# Substitutions in a nanobody against aspartate 1-decarboxylase

The target is bacterial aspartate 1-decarboxylase: MRWVLRSKIHRATVTEANLHYVGSITIDAALIERVGLWRGERVLVVSNATGVRLETYVIPGARDSGVVCMNGAAAHLIRTGEQIIVMGFELTDTPLEPRVILVDEQNKFVQDLNESNMPRQANEERGEPDQFGG

The starting nanobody, numbered sequentially along its chain: AVQLQASGGGFVQPGGSLRLSCAASGFTDDDFTMGWFRQAPGKEREFVSSINWTGGLTNYADSVKGRFTISRDNSKNTVYLQMNSLRAEDTATYYCAKRGYDDGYGGYGYWGQGTQVTVSS

Computed backbone of the complex, before any changes:
């Protein structure tokens, strides 16, 4: 059997990072259901902003709230406003097609992804203007 | 103990406005997110809006975006929900909630008793 990608949320935006909450990642329940993640499931989280990678577990957040919250010690590594990728894996002896989704800046579902429509670079697709300096 | 007291509900005609308040007390942390939820008879409790402890990060359900505004007054430990352009589908019991250590509904561990909002012509 092999560990294979089963679930992926592309380019989610962290809406809250709080050291005082129990260690986990809270994700809008609508997104979890679309990609087939379960409450308590182990996930790998990667920041597109910093390249940081961490492992935690999923707690369902309020449906349709757009919540993506780094809880506990993970908040030291990945902060509010960072764009992330969330991945779930499955141990299987049969190949599977992963469920991969793209979300917008409010973490609303945009589309299912496959190899033919995968974004090349996360920042180019979402184009946030840099502010300041004078 | 954490206590959340929601108020400001009532009867209003479609297109009208109400302002809900949630007074919070009994907590020892000063870094918390507050939220508003609602539940109509026979329906699941649903997210309405949230605000972080600084007031700088807010979120809204799509159904209320542009009509409802969440705010907070740190001097009174009170969170407000200004509800404008009310519709019949906004009729529900509105609950305020605080995120915390408990893994309650939607990641909110502390809940108020609710205040009724009825929108009827």
């Amino acid at each position: 059997m092999r560990w294979v990608l089963r679930s992926k949320i592309h380019r989610a935006t962290v809406t809250e990072a709080n050291l005082h909450y129990v260690g986990s990642i809270t994700i809008d329940a609508a997104l979890i259901e679309r990609v087939g993640l379960w409450r308590g499931e182990r996930v790998l989280v990667v920041s597109n902003a910093t390249g940081v990678r961490l492992e935690t577990y999923v707690i369902p957040g309020a449906r349709d709230s757009g919540v993506v919250c780094m809880n506990g010690a993970a908040a030291h590594l990945i902060r509010t406003g960072e764009q992330i990728i969330v991945m779930g894996f499955e141990l299987t002896d049969t190949p599977l097609e992963p469920r991969v989704i793209l979300v917008d800046e409010q973490n609303k579902f945009v589309q299912d992804l496959n190899e033919s429509n995968m974004p090349r670079q996360a920042n180019e697709e979402r184009g946030e203007p840099d502010q300041f300096g004078g | 103990a954490v206590q959340l007291q929601a108020s400001g509900g009532g009867f209003v005609q479609p297109g009208g406005s109400l302002r809900l308040s949630c007074a919070a007390s009994g907590f020892t942390d000063d870094d918390f997110t507050m939220g508003w939820f609602r539940q109509a008879p026979g329906k699941e409790r649903e997210f309405v809006s949230s605000i972080n402890w600084t007031g700088g990060l807010t979120n809204y359900a799509d159904s209320v975006k542009g009509r409802f505004t969440i705010s907070r007054d740190n001097s009174k430990n009170t969170v407000y929900l200004q509800m404008n352009s009310l519709r019949a589908e906004d009729t529900a019991t509105y609950y305020c909630a605080k995120r915390g250590y408990d893994d309650g509904y939607g990641g909110y561990g502390y809940w108020g008793q609710g205040t009724q909002v009825t929108v009827s012509s």

All structures and binding effects described here are computed predictions, not measurements.

## 1. G100W

If G100W is made in the binder's CDR3, binding is likely to be poorer. G100 only grazes target Y21, and with tryptophan there the nanobody cannot be placed reliably. The loop may need glycine's small size or backbone freedom. The starting design remains the running best.

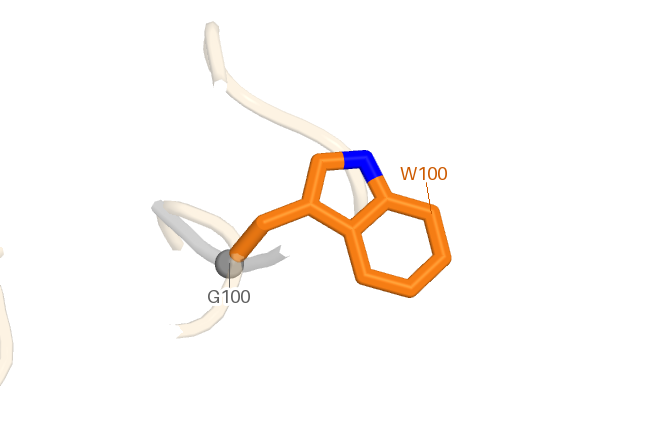
G100W laid onto the earlier pose, with the old side chain gray and the new one orange; target residues, blue in the close-ups, are too distant to be drawn here. In every panel, a dashed line is a polar contact in that particular model; the text counts only contacts that most of the models share.

## 2. G106P

Following G106P, predicted binding is greatly enhanced. In CDR3, G106 merely brushes target P60, G61 and A62, whereas proline packs against target Y21, I59 and N71. Its ring plausibly supplies nonpolar surface while restraining the loop. Hydrogen bonds also appear elsewhere, from binder D31 to target T80, binder N52 to the target T15 backbone, and the binder T58 backbone to target Q106. This mutant becomes the running best.

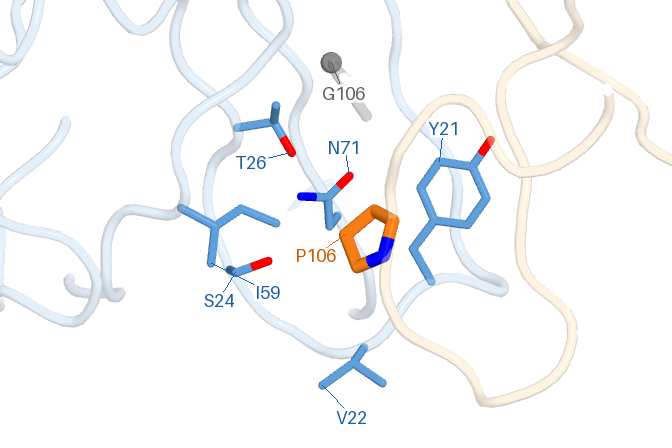
G106P with target Y21, I59, N71 and their neighbours, the old binder laid onto the new pose.

## 3. D31E/Y105V

In the D31E/Y105V mutant, recognition of the target is predicted to be better. In CDR1, E31 keeps the aspartate's hydrogen bonds to target N18 and T80 and adds one to the target A17 backbone, probably thanks to its longer reach. In CDR3, V105 gives up the tyrosine's hydrogen bond to target R39 and only skims target Y21. The contacts point toward E31, though the pairing leaves credit uncertain. Both substitutions are carried forward.

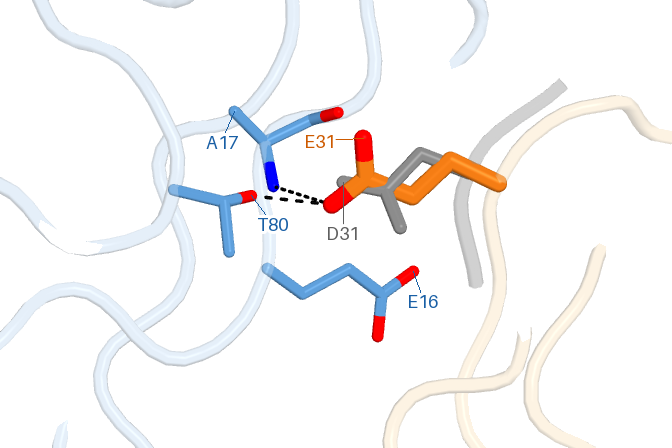
D31E with target E16, A17 and T80.

## 4. D103Y/G104Y

With D103Y/G104Y applied, binding is expected to be sharply reduced. In the running best, D103 lightly touches target V22, and G104 forms a backbone-to-backbone hydrogen bond with that same valine. The mutant has no dependable pose. Adjacent aromatic rings may distort this stretch of CDR3, although either alone could be responsible. Neither is kept.

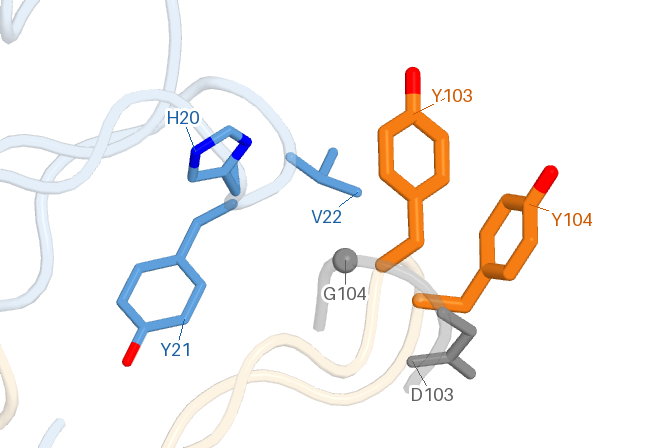
D103Y/G104Y laid onto the earlier pose, with target H20, Y21 and V22.

## 5. E31Q/T33K/R99K

For E31Q/T33K/R99K, the computed verdict is much worse binding. Beforehand, target E16 takes a hydrogen bond from binder T33 and a salt bridge from binder R99, while binder E31 bonds to target A17, N18 and T80. Afterwards, no convincing complex emerges. Lysine keeps the charge at 99 but lacks arginine's flat, multiple-donor head, and at 33 it is far longer than threonine. Geometry around E16 may therefore matter more than added positive charge. The running best stands.

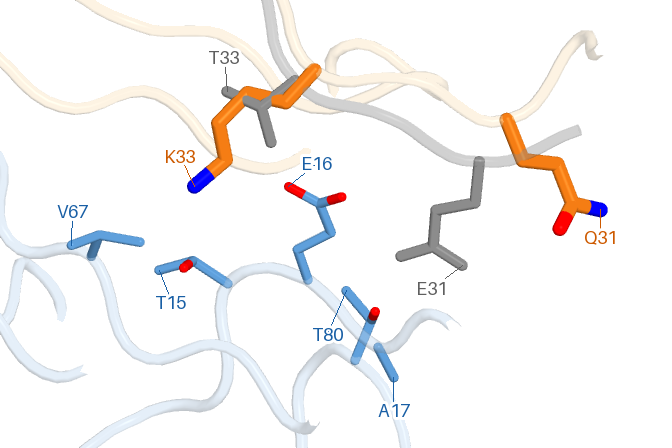
E31Q and T33K laid onto the earlier pose, with target T15, E16, A17, V67 and T80.

## 6. G104Y/P106K

If G104Y/P106K is introduced, predicted binding is far poorer. Binder G104 bonds to the target V22 backbone and P106 rests against target Y21, I59 and N71, but the mutant's placement is too uncertain to assign contacts. A flexible, charged lysine seems ill suited to the proline's largely nonpolar patch, and tyrosine at 104 may strain the loop. Both are dropped.

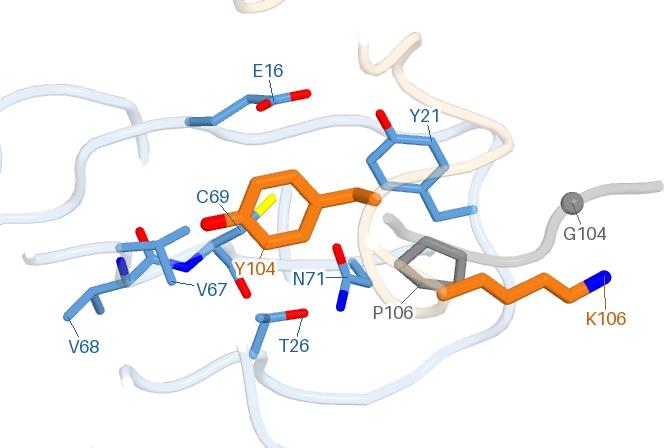
G104Y/P106K laid onto the earlier pose, with target residues including E16, Y21, T26, C69 and N71.

## 7. F32Y/Y101W/G104S

Following F32Y/Y101W/G104S, modelled binding is greatly reduced. Binder F32 and Y101 have only glancing contacts, with target E16 and Y21 respectively, while G104 makes its backbone bond to target V22. The mutant yields no trustworthy pose. Loss of glycine 104 is again a suspect, but so is the larger ring at 101. The running best is unchanged.

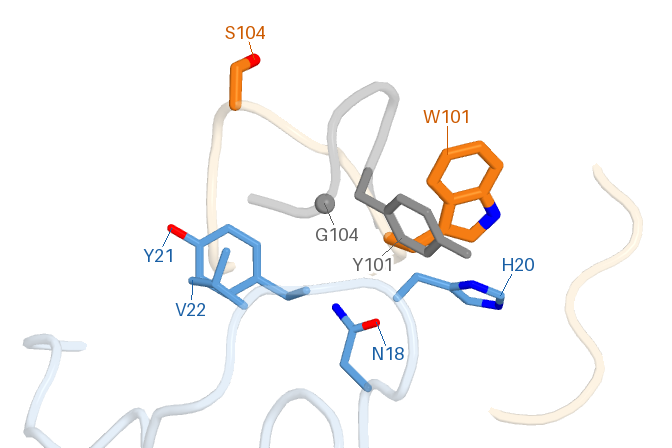
Y101W and G104S with target N18, H20, Y21 and V22.

## 8. T58L/G100L

In the T58L/G100L mutant, predicted recognition is much poorer. Both original binder residues hydrogen-bond through their backbones, T58 in CDR2 to target Q106 and G100 to target Y21. Leucine could in principle keep such bonds, yet no reliable complex results. Taken with G100W, this suggests that position 100 tolerates bulk badly, without clearing T58L. Neither is retained.

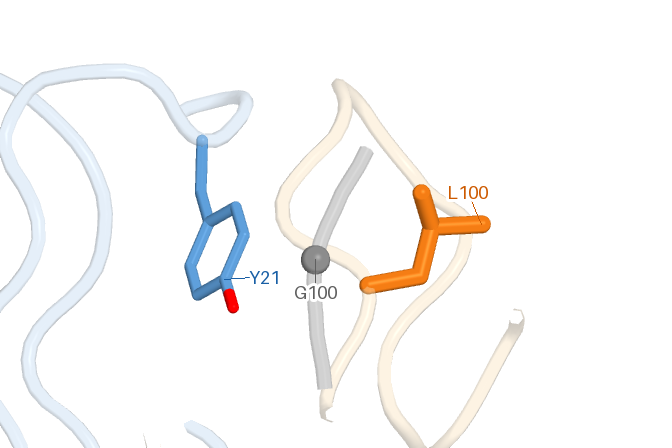
G100L laid onto the earlier pose, with target Y21.

## 9. G55K/D103Y/V105Y

With G55K/D103Y/V105Y applied, binding is expected to be enhanced. In CDR2, G55 has no persistent contact, whereas K55 lies against target T80, presumably using its aliphatic stem. Nearby binder L57 shifts from target T15 to T80 as well.

In CDR3, D103 and V105 graze target V22 and Y21 respectively, and neither tyrosine holds a lasting contact. The visible gain is thus in CDR2, though the tyrosines could help by shaping their loop. That Y103 is accepted here also casts more suspicion on G104Y in mutant 4. All three substitutions enter the running best.

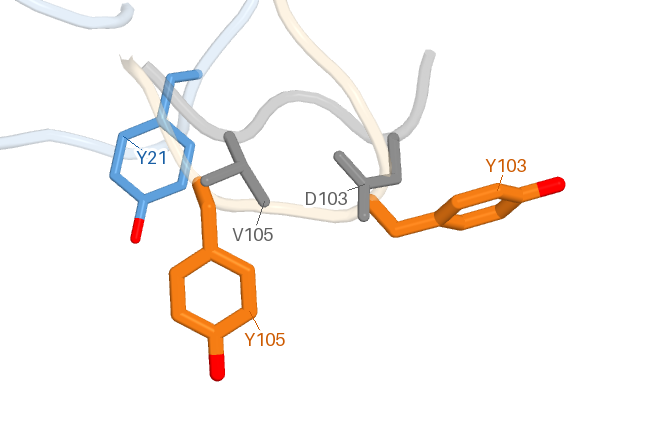
V105Y and D103Y with target Y21.

## 10. F32Y/Y101P/G104D

For F32Y/Y101P/G104D, the computed verdict is roughly steady binding. Binder residue 32 skims target E16 either way. P101 trades the tyrosine's packing against target H20 and Y21 for light contact with these and V22, and residue 104 goes from brushing target Y21 to brushing target R39.

Binder P106 loses its packing with Y21, but binder R99 gains both packing and a backbone hydrogen bond there, and framework F47 meets target A62. These shifts may offset one another. Glycine 104 is evidently replaceable in this setting, where its bond to V22 is already absent. The mutant is not adopted.

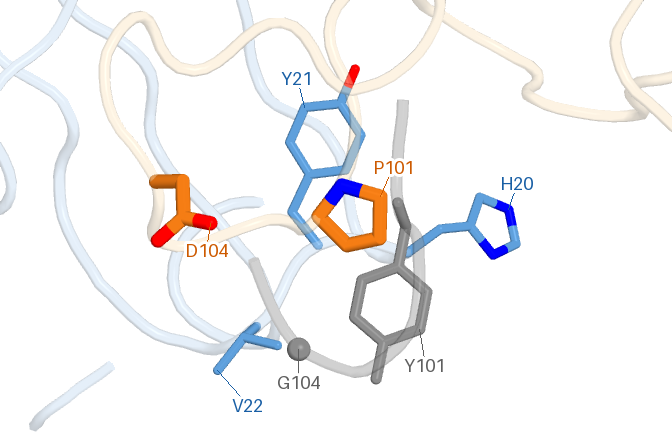
Y101P and G104D with target H20, Y21 and V22.

## 11. E31D/G104D

If E31D/G104D is made, binding is predicted to be poorer. The shorter D31 keeps the hydrogen bond to target T80 but loses the packing against target E16 and the bond to the target A17 backbone. D104 loses the glycine's light touch on target Y21, and binder L57 comes away from T80. Together with mutant 3, this supports a need for glutamate's reach, although neither comparison isolates it. The running best keeps E31 and G104.

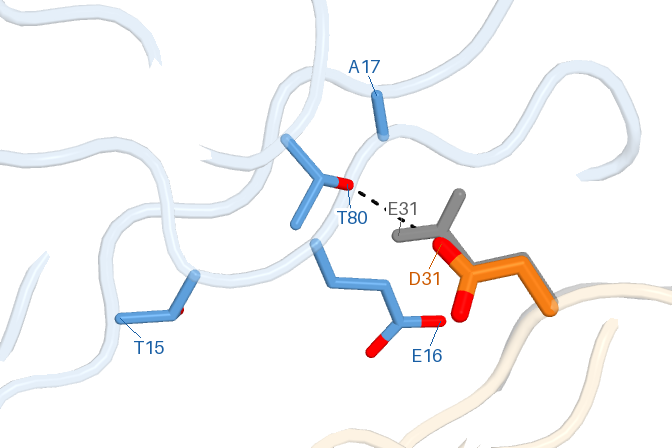
E31D with target T15, E16, A17 and T80.

## 12. F32R/P106V

Following F32R/P106V, predicted binding is greatly reduced. V106 leaves the proline's site on target Y21, I59 and N71 and only grazes target P60 and G61, so hydrophobicity alone seems insufficient to hold it there. R32, like phenylalanine, hardly contacts target E16, but neighbouring binder E31 loses its bond to the target A17 backbone. Either loop could account for the decline, and both substitutions are discarded.

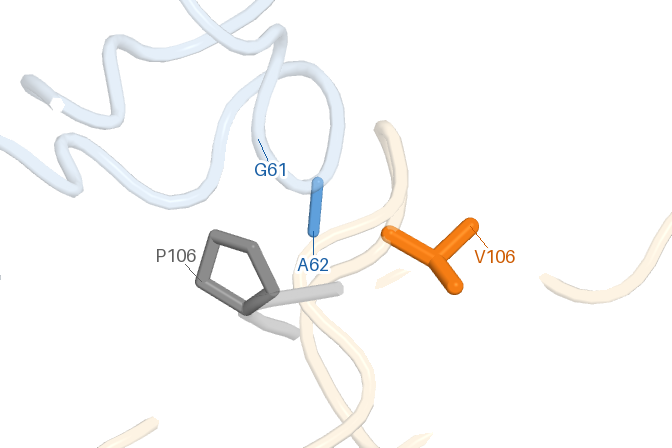
P106V with target G61 and A62, the old binder laid onto the new pose.

## 13. T58K

In the T58K mutant, modelled recognition is essentially intact. The backbone hydrogen bond from binder T58 to target Q106 fades to a marginal contact, suggesting that this bond contributes little. With no clear gain, the running best keeps T58.

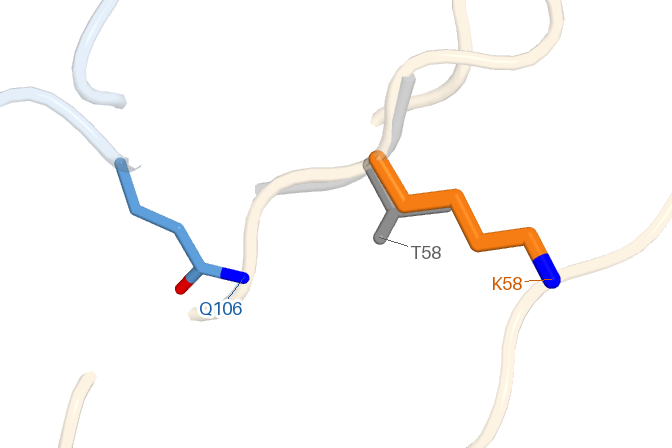
T58K with target Q106.

## 14. N52T

With N52T applied, binding is expected to fall steeply. In CDR2, N52 hydrogen-bonds to the target T15 backbone, and the mutant cannot be positioned with confidence. Threonine is also polar, but it is shorter and beta-branched, and probably cannot put a donor where the amide does. Here the loss belongs to a single substitution, and N52 stays.

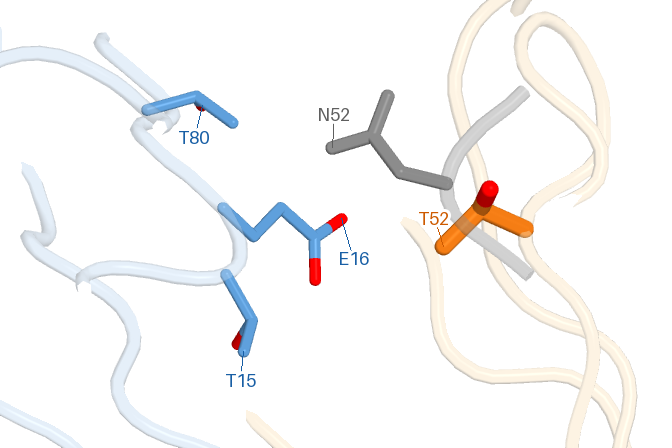
N52T with target T15, E16 and T80.

## 15. L57I/P106G

For L57I/P106G, the computed verdict is about the same binding. Binder residue 57 moves from target T80 to T15, and binder T58 loses its backbone bond to target Q106. G106 gives up the packing against target Y21, I59 and N71, only brushing target T26, P60, G61 and A62.

That is surprising after mutant 2, but binder Y103, an aspartate at that stage, now packs against I59 and may compensate. The value of the proline appears to depend on the surrounding sequence. The running best is retained.

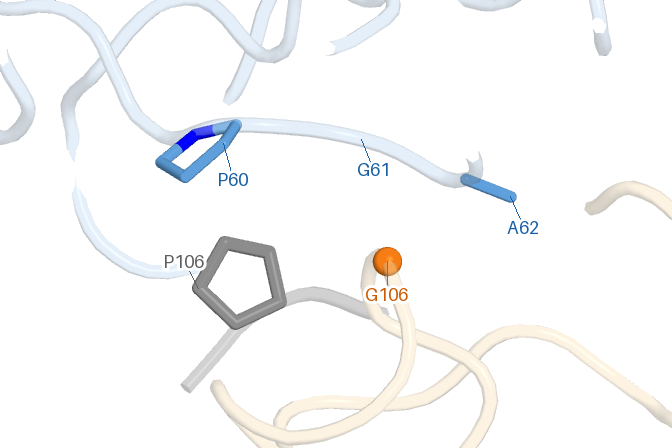
P106G with target P60, G61 and A62, the old binder laid onto the new pose.

## The best design and what the predictions favor

The overall best is mutant 9, which has a confidently modelled interface and is predicted to bind far better than the start. It carries D31E/G55K/D103Y/G106P, position 105 having returned to tyrosine.

Its sequence is: AVQLQASGGGFVQPGGSLRLSCAASGFTDDEFTMGWFRQAPGKEREFVSSINWTKGLTNYADSVKGRFTISRDNSKNTVYLQMNSLRAEDTATYYCAKRGYDYGYPGYGYWGQGTQVTVSS

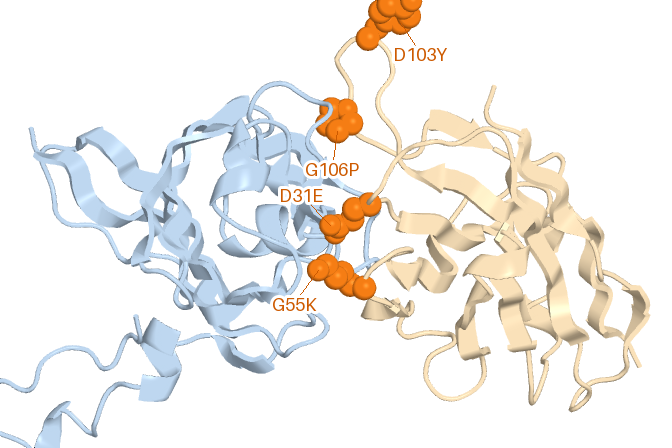
The whole final complex, with the target pale blue, the binder pale orange and side chains that differ from the start as orange spheres.

The predictions favor precisely placed polar groups around target T15, E16 and A17. On the binder, that means asparagine at 52 and probably glutamate at 31 to reach the target backbone, with T33 and R99 engaging E16. Beside them, binder K55 and L57 offer aliphatic surface to target T80.

They also favor ring-shaped side chains over target Y21 and I59. Proline at binder position 106 gives the clearest single gain, though Y103 may stand in for it, and Y101 adds apparently replaceable packing against target H20 and Y21. Binder F37, F47, N59 and Y60 complete the interface against target A62, D64, S65, Q106 and K108, but their preferences are untested.

The predictions argue against threonine at binder position 52 and bulk at 100. Less certainly, because the substitutions come in combination, they disfavor tyrosine at 104, lysine or valine at 106, and lysines at 33 and 99.